Q: The target is YdhG-like domain-containing protein, from Larkinella, and the binder is a nanobody.
Target sequence: MTVDEYINRQTPEIHRLLDHIRRLILEAAPRIQEKINWGVPFYSHKGQLCYLNPLRSSEVAVDLCFLRGYELTNAQNVLENRGRRTVRSLVIRAGEVNEELIRELLQEAIQLNETSKEKPATFQRKRD
Starting binder, the first template: EVQLVESGGGLVQAGESLRLSCAASGSLSDFETVGWYRQPPGKQREGVAAIIDDDTILYAESVKGRFAISKANAKNTVYLQMNSLRPEDTAVYYCKVDYGTRGYWGQGTQVTVSS

Structure prediction before any mutation:
Amino acid sequence: MTVDEYINRQTPEIHRLLDHIRRLILEAAPRIQEKINWGVPFYSHKGQLCYLNPLRSSEVAVDLCFLRGYELTNAQNVLENRGRRTVRSLVIRAGEVNEELIRELLQEAIQLNETSKEKPATFQRKRD
Amino acid sequence: EVQLVESGGGLVQAGESLRLSCAASGSLSDFETVGWYRQPPGKQREGVAAIIDDDTILYAESVKGRFAISKANAKNTVYLQMNSLRPEDTAVYYCKVDYGTRGYWGQGTQVTVSS
């Protein structure tokens, strides 16, 4: 399944919101990779960047989830922790899309990938 | 190096249930994401279900309400409970774990659902 196909299967309001956020992500840097992973859009740029998770609520909202969120400054004090180890996220509601804020968050996440590696992706062997 | 071994596949009738297991050689609590993919006959591999950061659970739209992912960290095992199976659920099912940019795949287990 492509991201286009995924978005086309959503309700019209979620579709528009996803398209809007998707455009901001793809514009944030050249050659951002986009794919469906575990049923939602995932994005990478020199490492893991973010994924989009439509919320199951009465509100029309999408959770923008930063995979290296714990390494972001959160200077704007807008990213939620929710007891998660690495992911930090911003719930974006229809009619409340703050493009400048989202671009700032995306730029910090991109800069993080460009200037520092993620924690080593080292998986240890099963202990004997 | 992480090794993953899937089990629990087989041949079942439409409407029946199966439970898949994936035993990991490393600690499952060390991985950011653990999950299941499937590859239907003649199609590309697609994501089915995942647990992210021991918190967020994601499902492909086609399996929501029918499949349930869980894990037992003490047993280093992730499970996929598949209820109300349909012929279109026929696929090789793969366990996958992620840590940073690295992903590790199991060998797969066949699930066949006859009408």
Both the structures and the rankings here are computed, not measured in a laboratory. Residues are numbered sequentially along each chain. The first mutant is I52W/T101N, with one substitution in CDR2 and one in CDR3. How does it fare?

A: I52W/T101N ranks worse, so the template stays. In the template, Ile52 lies against the target's Tyr51, while Thr101 only grazes Glu118 and Ala121. The mutant has no reliable predicted placement, so its new contacts can't be read. Tryptophan is much bulkier than isoleucine and may not fit, but the two changes are not separated.

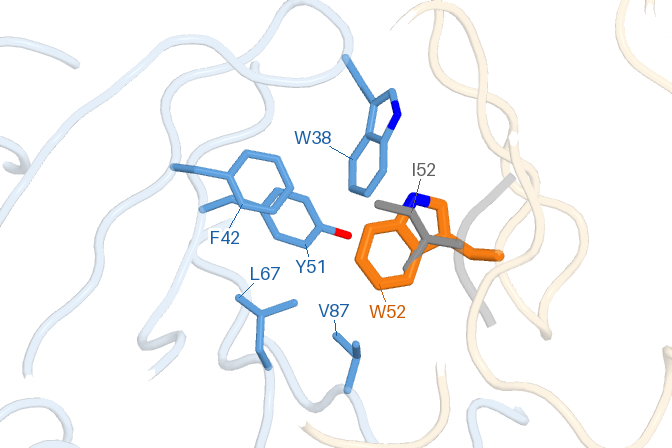
Close-up of I52W, with the old side chain gray, the new one orange and target residues Trp38, Phe42, Tyr51, Leu67 and Val87 blue. In every panel, a dashed line is a polar contact in that particular model; a bond that most other predictions lack is treated as absent in the text.

Q: What about A50N/Y99Q, again one change in CDR2 and one in CDR3?

A: This mutant ranks worse, and the template is unchanged. Ala50 rests on the target's Trp38, and Tyr99 covers Pro120, Ala121 and Phe123. With both replaced, the model finds no dependable pose. Glutamine lacks the aromatic ring that tyrosine offers this greasy patch, a plausible cause, though A50N could equally be to blame.

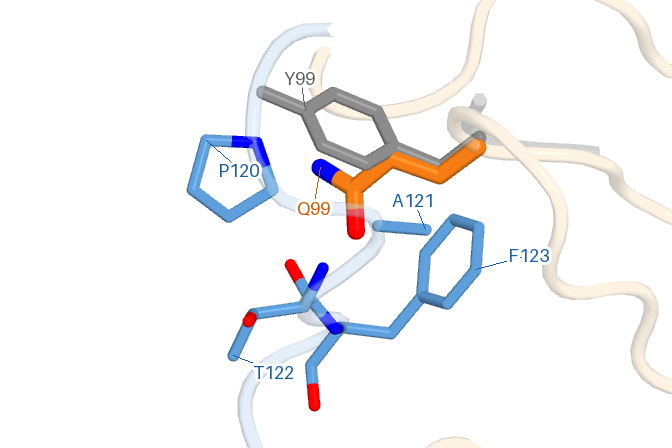
Close-up of Y99Q, laid onto the earlier design's pose, with target residues Pro120, Ala121, Thr122 and Phe123.

Q: And T33N/Y104I, in CDR1 and CDR3?

A: It ranks level with the template, which is kept. Asn33 still sits against the target's Trp38, as Thr33 did, but Ile104 loses Tyr104's contact with Phe123. The pose moves: binder Asp54 gains a salt bridge with Arg85, Tyr37 hydrogen-bonds to the backbone of Trp38, and Lys96 reaches Trp38 as Leu58 leaves it. These gains and losses probably offset one another.

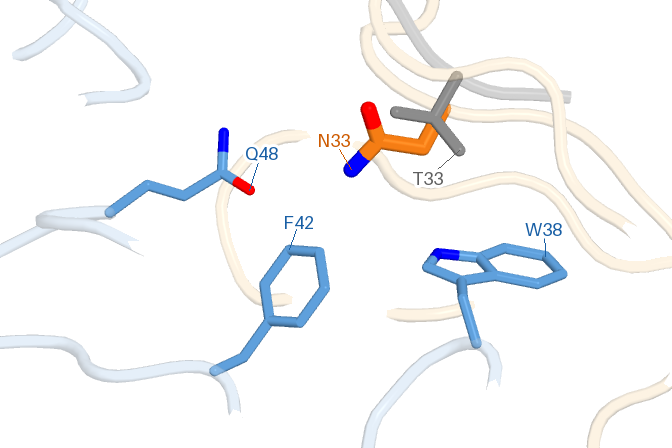
Close-up of T33N, with target residues Trp38, Phe42 and Gln48.

Q: Does F31Y/D53E, in CDR1 and CDR2, change the ranking?

A: Hardly at all: F31Y/D53E ranks about the same, and the template stands. Phe31 loses its packing against the target's Phe123, and Tyr31 merely skims Arg85. Glu53 keeps Asp53's hydrogen bonds to Thr86 and nearby backbone, and the shifted pose adds a salt bridge from binder Asp55 to Arg84. Glutamate keeps the acid group, which may be why that hydrogen bonding survives.

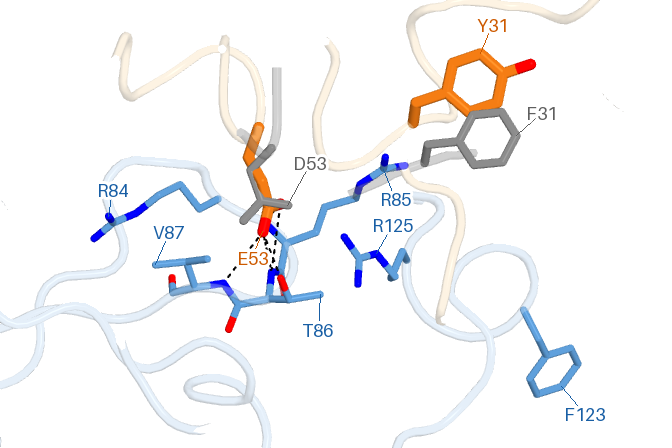
Close-up of D53E and F31Y, with target residues Arg84, Arg85, Thr86, Val87, Phe123 and Arg125.

Q: Next is G35M/T56Q/R102V, which touches all three CDRs.

A: That mutant ranks worse, leaving the template as it was. Gly35 has no lasting target contact, Thr56 lightly meets Tyr51 and Asn53, and Arg102 lies on Ala121. None of the replacements can be placed with confidence. Methionine is far larger than glycine and might disturb the binder itself, but the contacts do not settle which change matters.

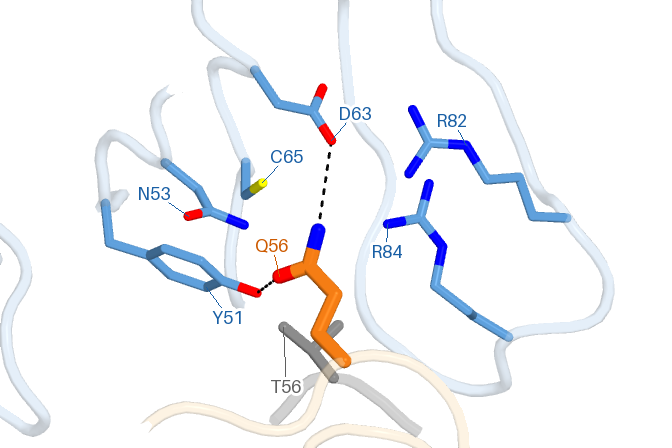
Close-up of T56Q, with target residues Tyr51, Asn53, Asp63, Cys65, Arg82 and Arg84.

Q: G35R/Y59W/Y99F keeps an aromatic side chain at both 59 and 99. Where does it rank?

A: Worse than the template, which carries on. Phe99 retains the ring that Tyr99 sets against the target's Pro120, Ala121 and Phe123, so loss of aromaticity cannot be the explanation here. Tyr59 makes only faint contact with Trp38 and Gly39. With no trustworthy pose, the cause stays open; a bulky, charged arginine in place of Gly35 is one suspect.

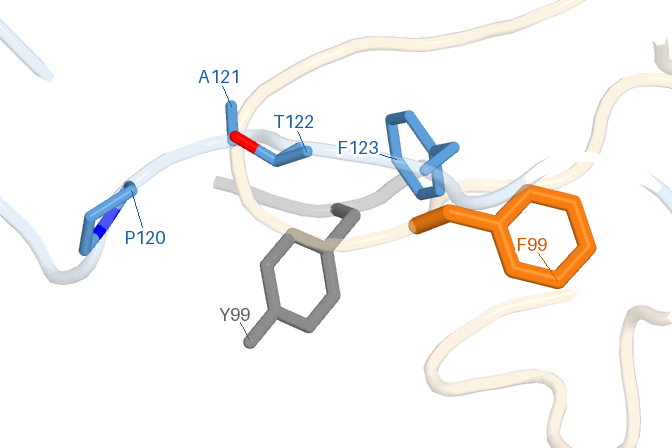
Close-up of Y99F, laid onto the earlier design's pose, with target residues Pro120, Ala121, Thr122 and Phe123.

Q: How about A50K/D98Y, in CDR2 and CDR3?

A: A50K/D98Y ranks worse, and the template remains. Ala50 packs against the target's Trp38, and Asp98 brushes the same residue. Neither new side chain has a credible position. Lysine, like asparagine in the earlier mutant, is larger than alanine, which suggests that space beside Trp38 is limited, although D98Y is a confounder.

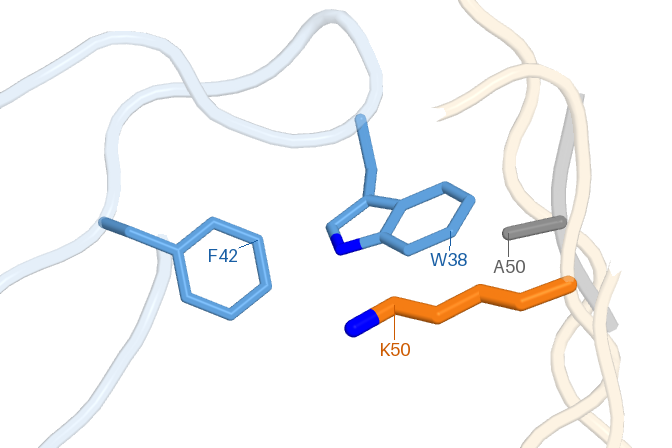
Close-up of A50K, with target residues Trp38 and Phe42.

Q: Then G26K/D55T, in CDR1 and CDR2?

A: This one ranks better and becomes the new template, carrying both substitutions. The contacts say little about why. Lys26 has no steady target contact, and Thr55 touches Gly83 and Arg84 more lightly than Asp55 touched Arg84. Elsewhere, binder Asp98 now lies against Gln48. The predicted gain belongs to the pair.

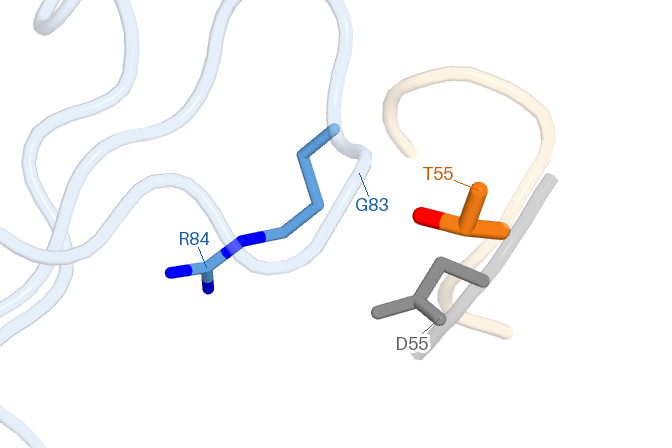
Close-up of D55T, with target residues Gly83 and Arg84.

Q: On that template, what does T33S/Y59L/D98L do?

A: It ranks worse, so G26K/D55T remains the template. Ser33 loses Thr33's contact with the target's Trp38, and Leu98 only grazes Gln48. Leu59 does gain a backbone-to-backbone hydrogen bond with Trp38, and Leu58 reaches Val40. But as the pose shifts, binder Arg102 loses its salt bridge with Glu118, and Tyr99 its hydrogen bond to the backbone of Lys119. Losing that charge pairing probably hurts.

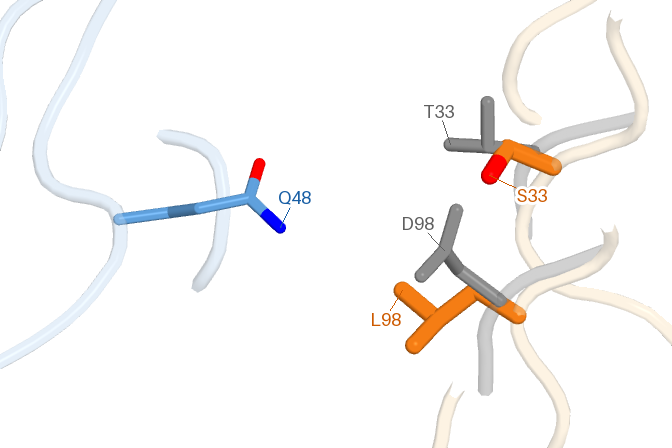
Close-up of T33S and D98L, with the old binder laid onto the new pose and target residue Gln48.

Q: And E32Y/D53G/I57P, one change in CDR1 and two in CDR2?

A: E32Y/D53G/I57P ranks far worse, and the template holds. Asp53 hydrogen-bonds to the target's Thr86 and to the backbone of Arg85, Thr86 and Val87. Glu32 packs on Thr86 but sits near the like-charged Glu71; Ile57 has no steady contact. The mutant yields no convincing pose. Glycine has no side chain to replace Asp53's hydrogen bonds, a likely but unisolated cause.

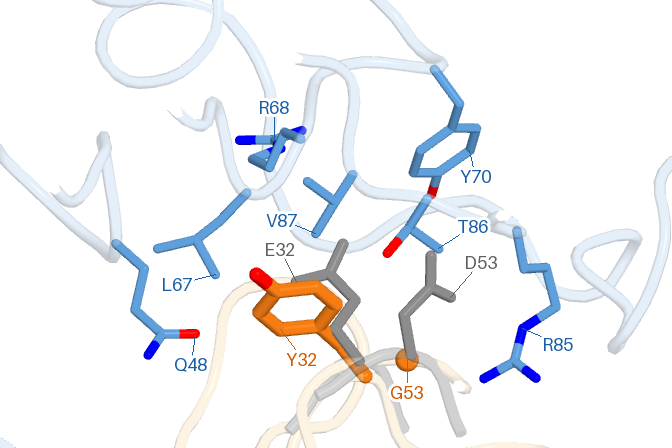
Close-up of E32Y and D53G, laid onto the earlier design's pose, with target residues Gln48, Leu67, Arg68, Tyr70, Arg85, Thr86 and Val87.

Q: What happens with I52T/D53L/D54N, three neighbours in CDR2?

A: The mutant ranks far worse, and the template is retained. It alters Ile52's packing on the target's Tyr51, Asp53's hydrogen bonds around Thr86 and Asp54's salt bridge with Arg85, all at once. No pose is reliable. Both acidic side chains are gone beside a basic stretch of the target, which probably costs predicted affinity, though their shares are unknown.

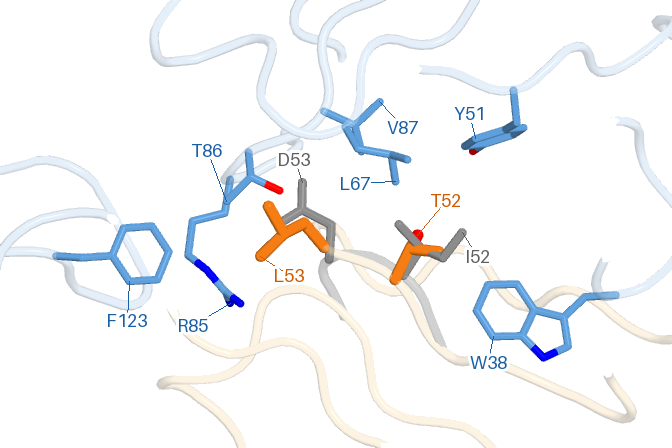
Close-up of D53L and I52T, laid onto the earlier design's pose, with target residues Trp38, Tyr51, Leu67, Arg85, Thr86, Val87 and Phe123.

Q: A50M/D54Y is also in CDR2. Better or worse?

A: Far worse, with no change of template. Ala50 sits on the target's Trp38, and Asp54 pairs with Arg85. Once more the model gives no usable placement. Tyrosine cannot supply the negative charge that Arg85 meets in Asp54, while methionine is another side chain larger than Ala50; either could contribute.

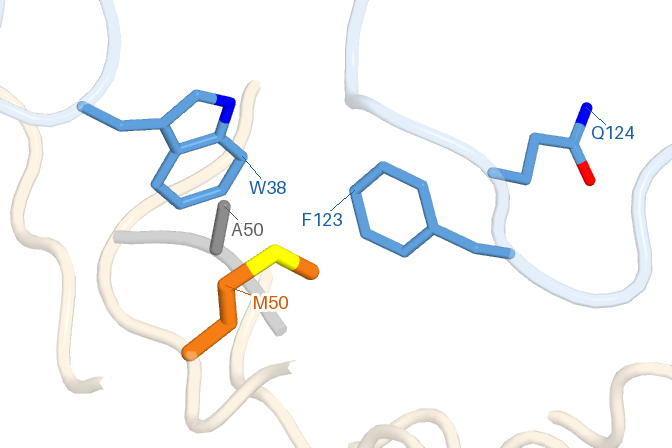
Close-up of A50M, with target residues Trp38, Phe123 and Gln124.

Q: And I52S/D53L/D98Y, spanning CDR2 and CDR3?

A: I52S/D53L/D98Y ranks far worse, and the template continues unchanged. The original side chains pack on the target's Tyr51 (Ile52), hydrogen-bond around Thr86 (Asp53) and lie against Gln48 (Asp98). The replacements have no dependable pose. Leucine cannot make Asp53's side-chain hydrogen bonds, which is one reasonable explanation among three changes.

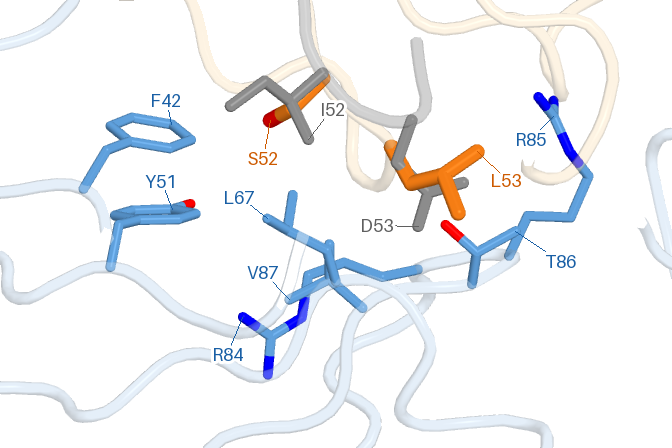
Close-up of D53L and I52S, laid onto the earlier design's pose, with target residues Phe42, Tyr51, Leu67, Arg84, Arg85, Thr86 and Val87.

Q: Now D30F/G100R/R102Y, one change in CDR1 and two in CDR3.

A: D30F/G100R/R102Y ranks far better and becomes the template, keeping G26K/D55T as well. Arg100 forms a salt bridge with the target's Glu71, despite lying close to Arg68. Tyr102 gives up Arg102's salt bridge with Glu118, but hydrogen-bonds to the backbone of Lys117 and Glu118 and packs across Glu118, Lys119 and Pro120. Phe30 has no steady contact, while binder Glu32 gains a hydrogen bond to Tyr70. The new charge pairing with Glu71 probably helps, but the three changes are not separated.

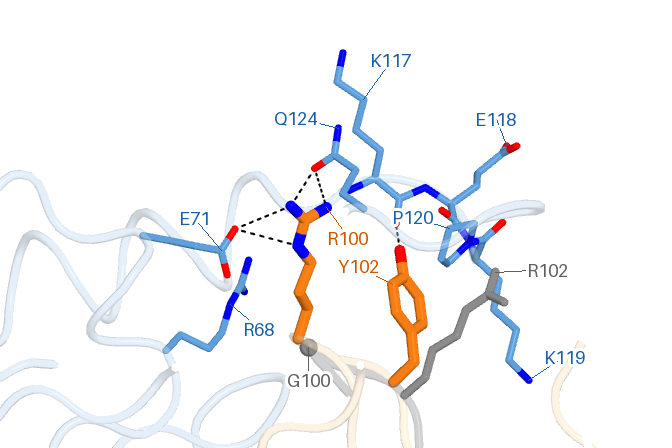
Close-up of G100R and R102Y, with target residues Arg68, Glu71, Lys117, Glu118, Lys119, Pro120 and Gln124.

Q: Does F31D/Y104K, which puts charges in CDR1 and CDR3, rank above that?

A: Yes, it ranks better, and both substitutions join the template. Their direct contacts are slight: Asp31 skims the target's Tyr70 and Thr86, and Lys104 touches Phe123 more weakly than Tyr104 did. In the shifted pose, Glu1 and Val2 form backbone-to-backbone hydrogen bonds with Gln124 and Thr122, and Lys26 hydrogen-bonds to the backbone of Ala121. Binder Glu32 loses its contacts with Tyr70 but also moves away from the like-charged Glu71, which may ease repulsion.

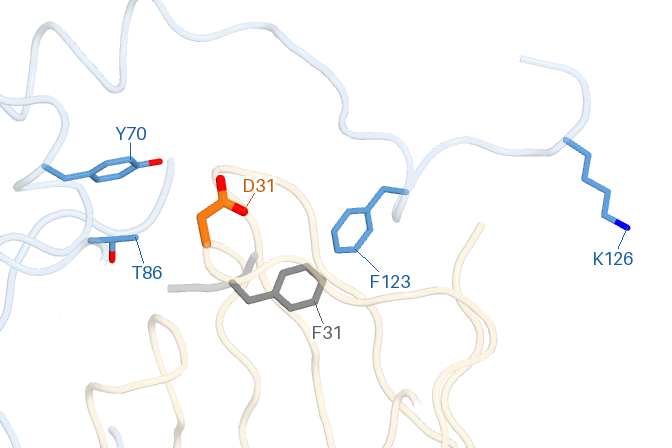
Close-up of F31D, with target residues Tyr70, Thr86, Phe123 and Lys126.

Q: And F30L/D53E/L58K, in CDR1 and CDR2?

A: That mutant ranks far worse, so the template keeps its side chains. Phe30 now packs on the target's Arg85 and Thr86, Asp53 hydrogen-bonds around Thr86, and Leu58 lies on Trp38 and Tyr51. The mutant has no reliable pose. D53E was tolerated in an earlier mutant, so suspicion falls more on the others, such as a charged lysine replacing greasy Leu58, but nothing isolates it.

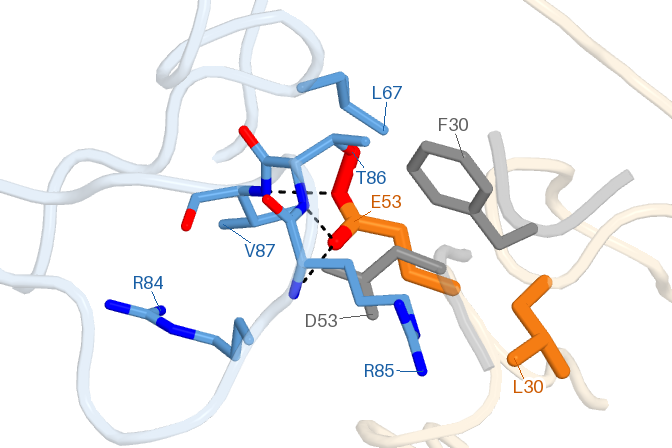
Close-up of D53E and F30L, with target residues Leu67, Arg84, Arg85, Thr86 and Val87.

Q: Which design ranks best overall?

A: The template that includes F31D/Y104K, which ranks far better than the starting binder. It carries G26K, D30F, F31D, D55T, G100R, R102Y and Y104K.
Best-ranked binder: EVQLVESGGGLVQAGESLRLSCAASKSLSFDETVGWYRQPPGKQREGVAAIIDDTTILYAESVKGRFAISKANAKNTVYLQMNSLRPEDTAVYYCKVDYRTYGKWGQGTQVTVSS

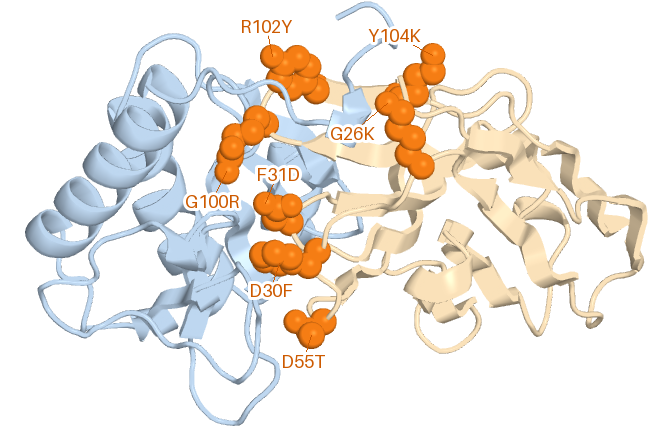
The whole final complex, with the target pale blue, the binder pale orange and the side chains that differ from the start shown as orange spheres.

Q: So what does this target want from a binder?

A: The predictions favor acids in CDR2 facing the target's 85–87 stretch. Asp53 hydrogen-bonds there and Asp54 pairs with Arg85; every mutant that removes either acid ranks far worse, always alongside other changes. Glutamate at 53 has a mixed record.

Around Trp38 and Tyr51, they favor small Ala50 and greasy, mid-sized Ile52 and Leu58. Larger side chains at 50 rank worse each time, as do tryptophan, threonine and serine at 52, though never tested alone.

In CDR3, Tyr99 suits Pro120 and Phe123, Arg100 answers Glu71, and Tyr102 covers Lys119, Pro120 and Phe123. Asp98 is best left alone, since its replacements appear only in mutants that rank worse. Position 104 needs no aromatic ring: isoleucine appears in a mutant that ranks level, and lysine in one that ranks better. Lys26 adds hydrogen bonds to the backbone of Ala121 and Gln124.

What to avoid is bulk at Gly35 or Ala50, and losing the acids at 53 and 54. Since every mutant combines substitutions, these are leanings, not proven rules.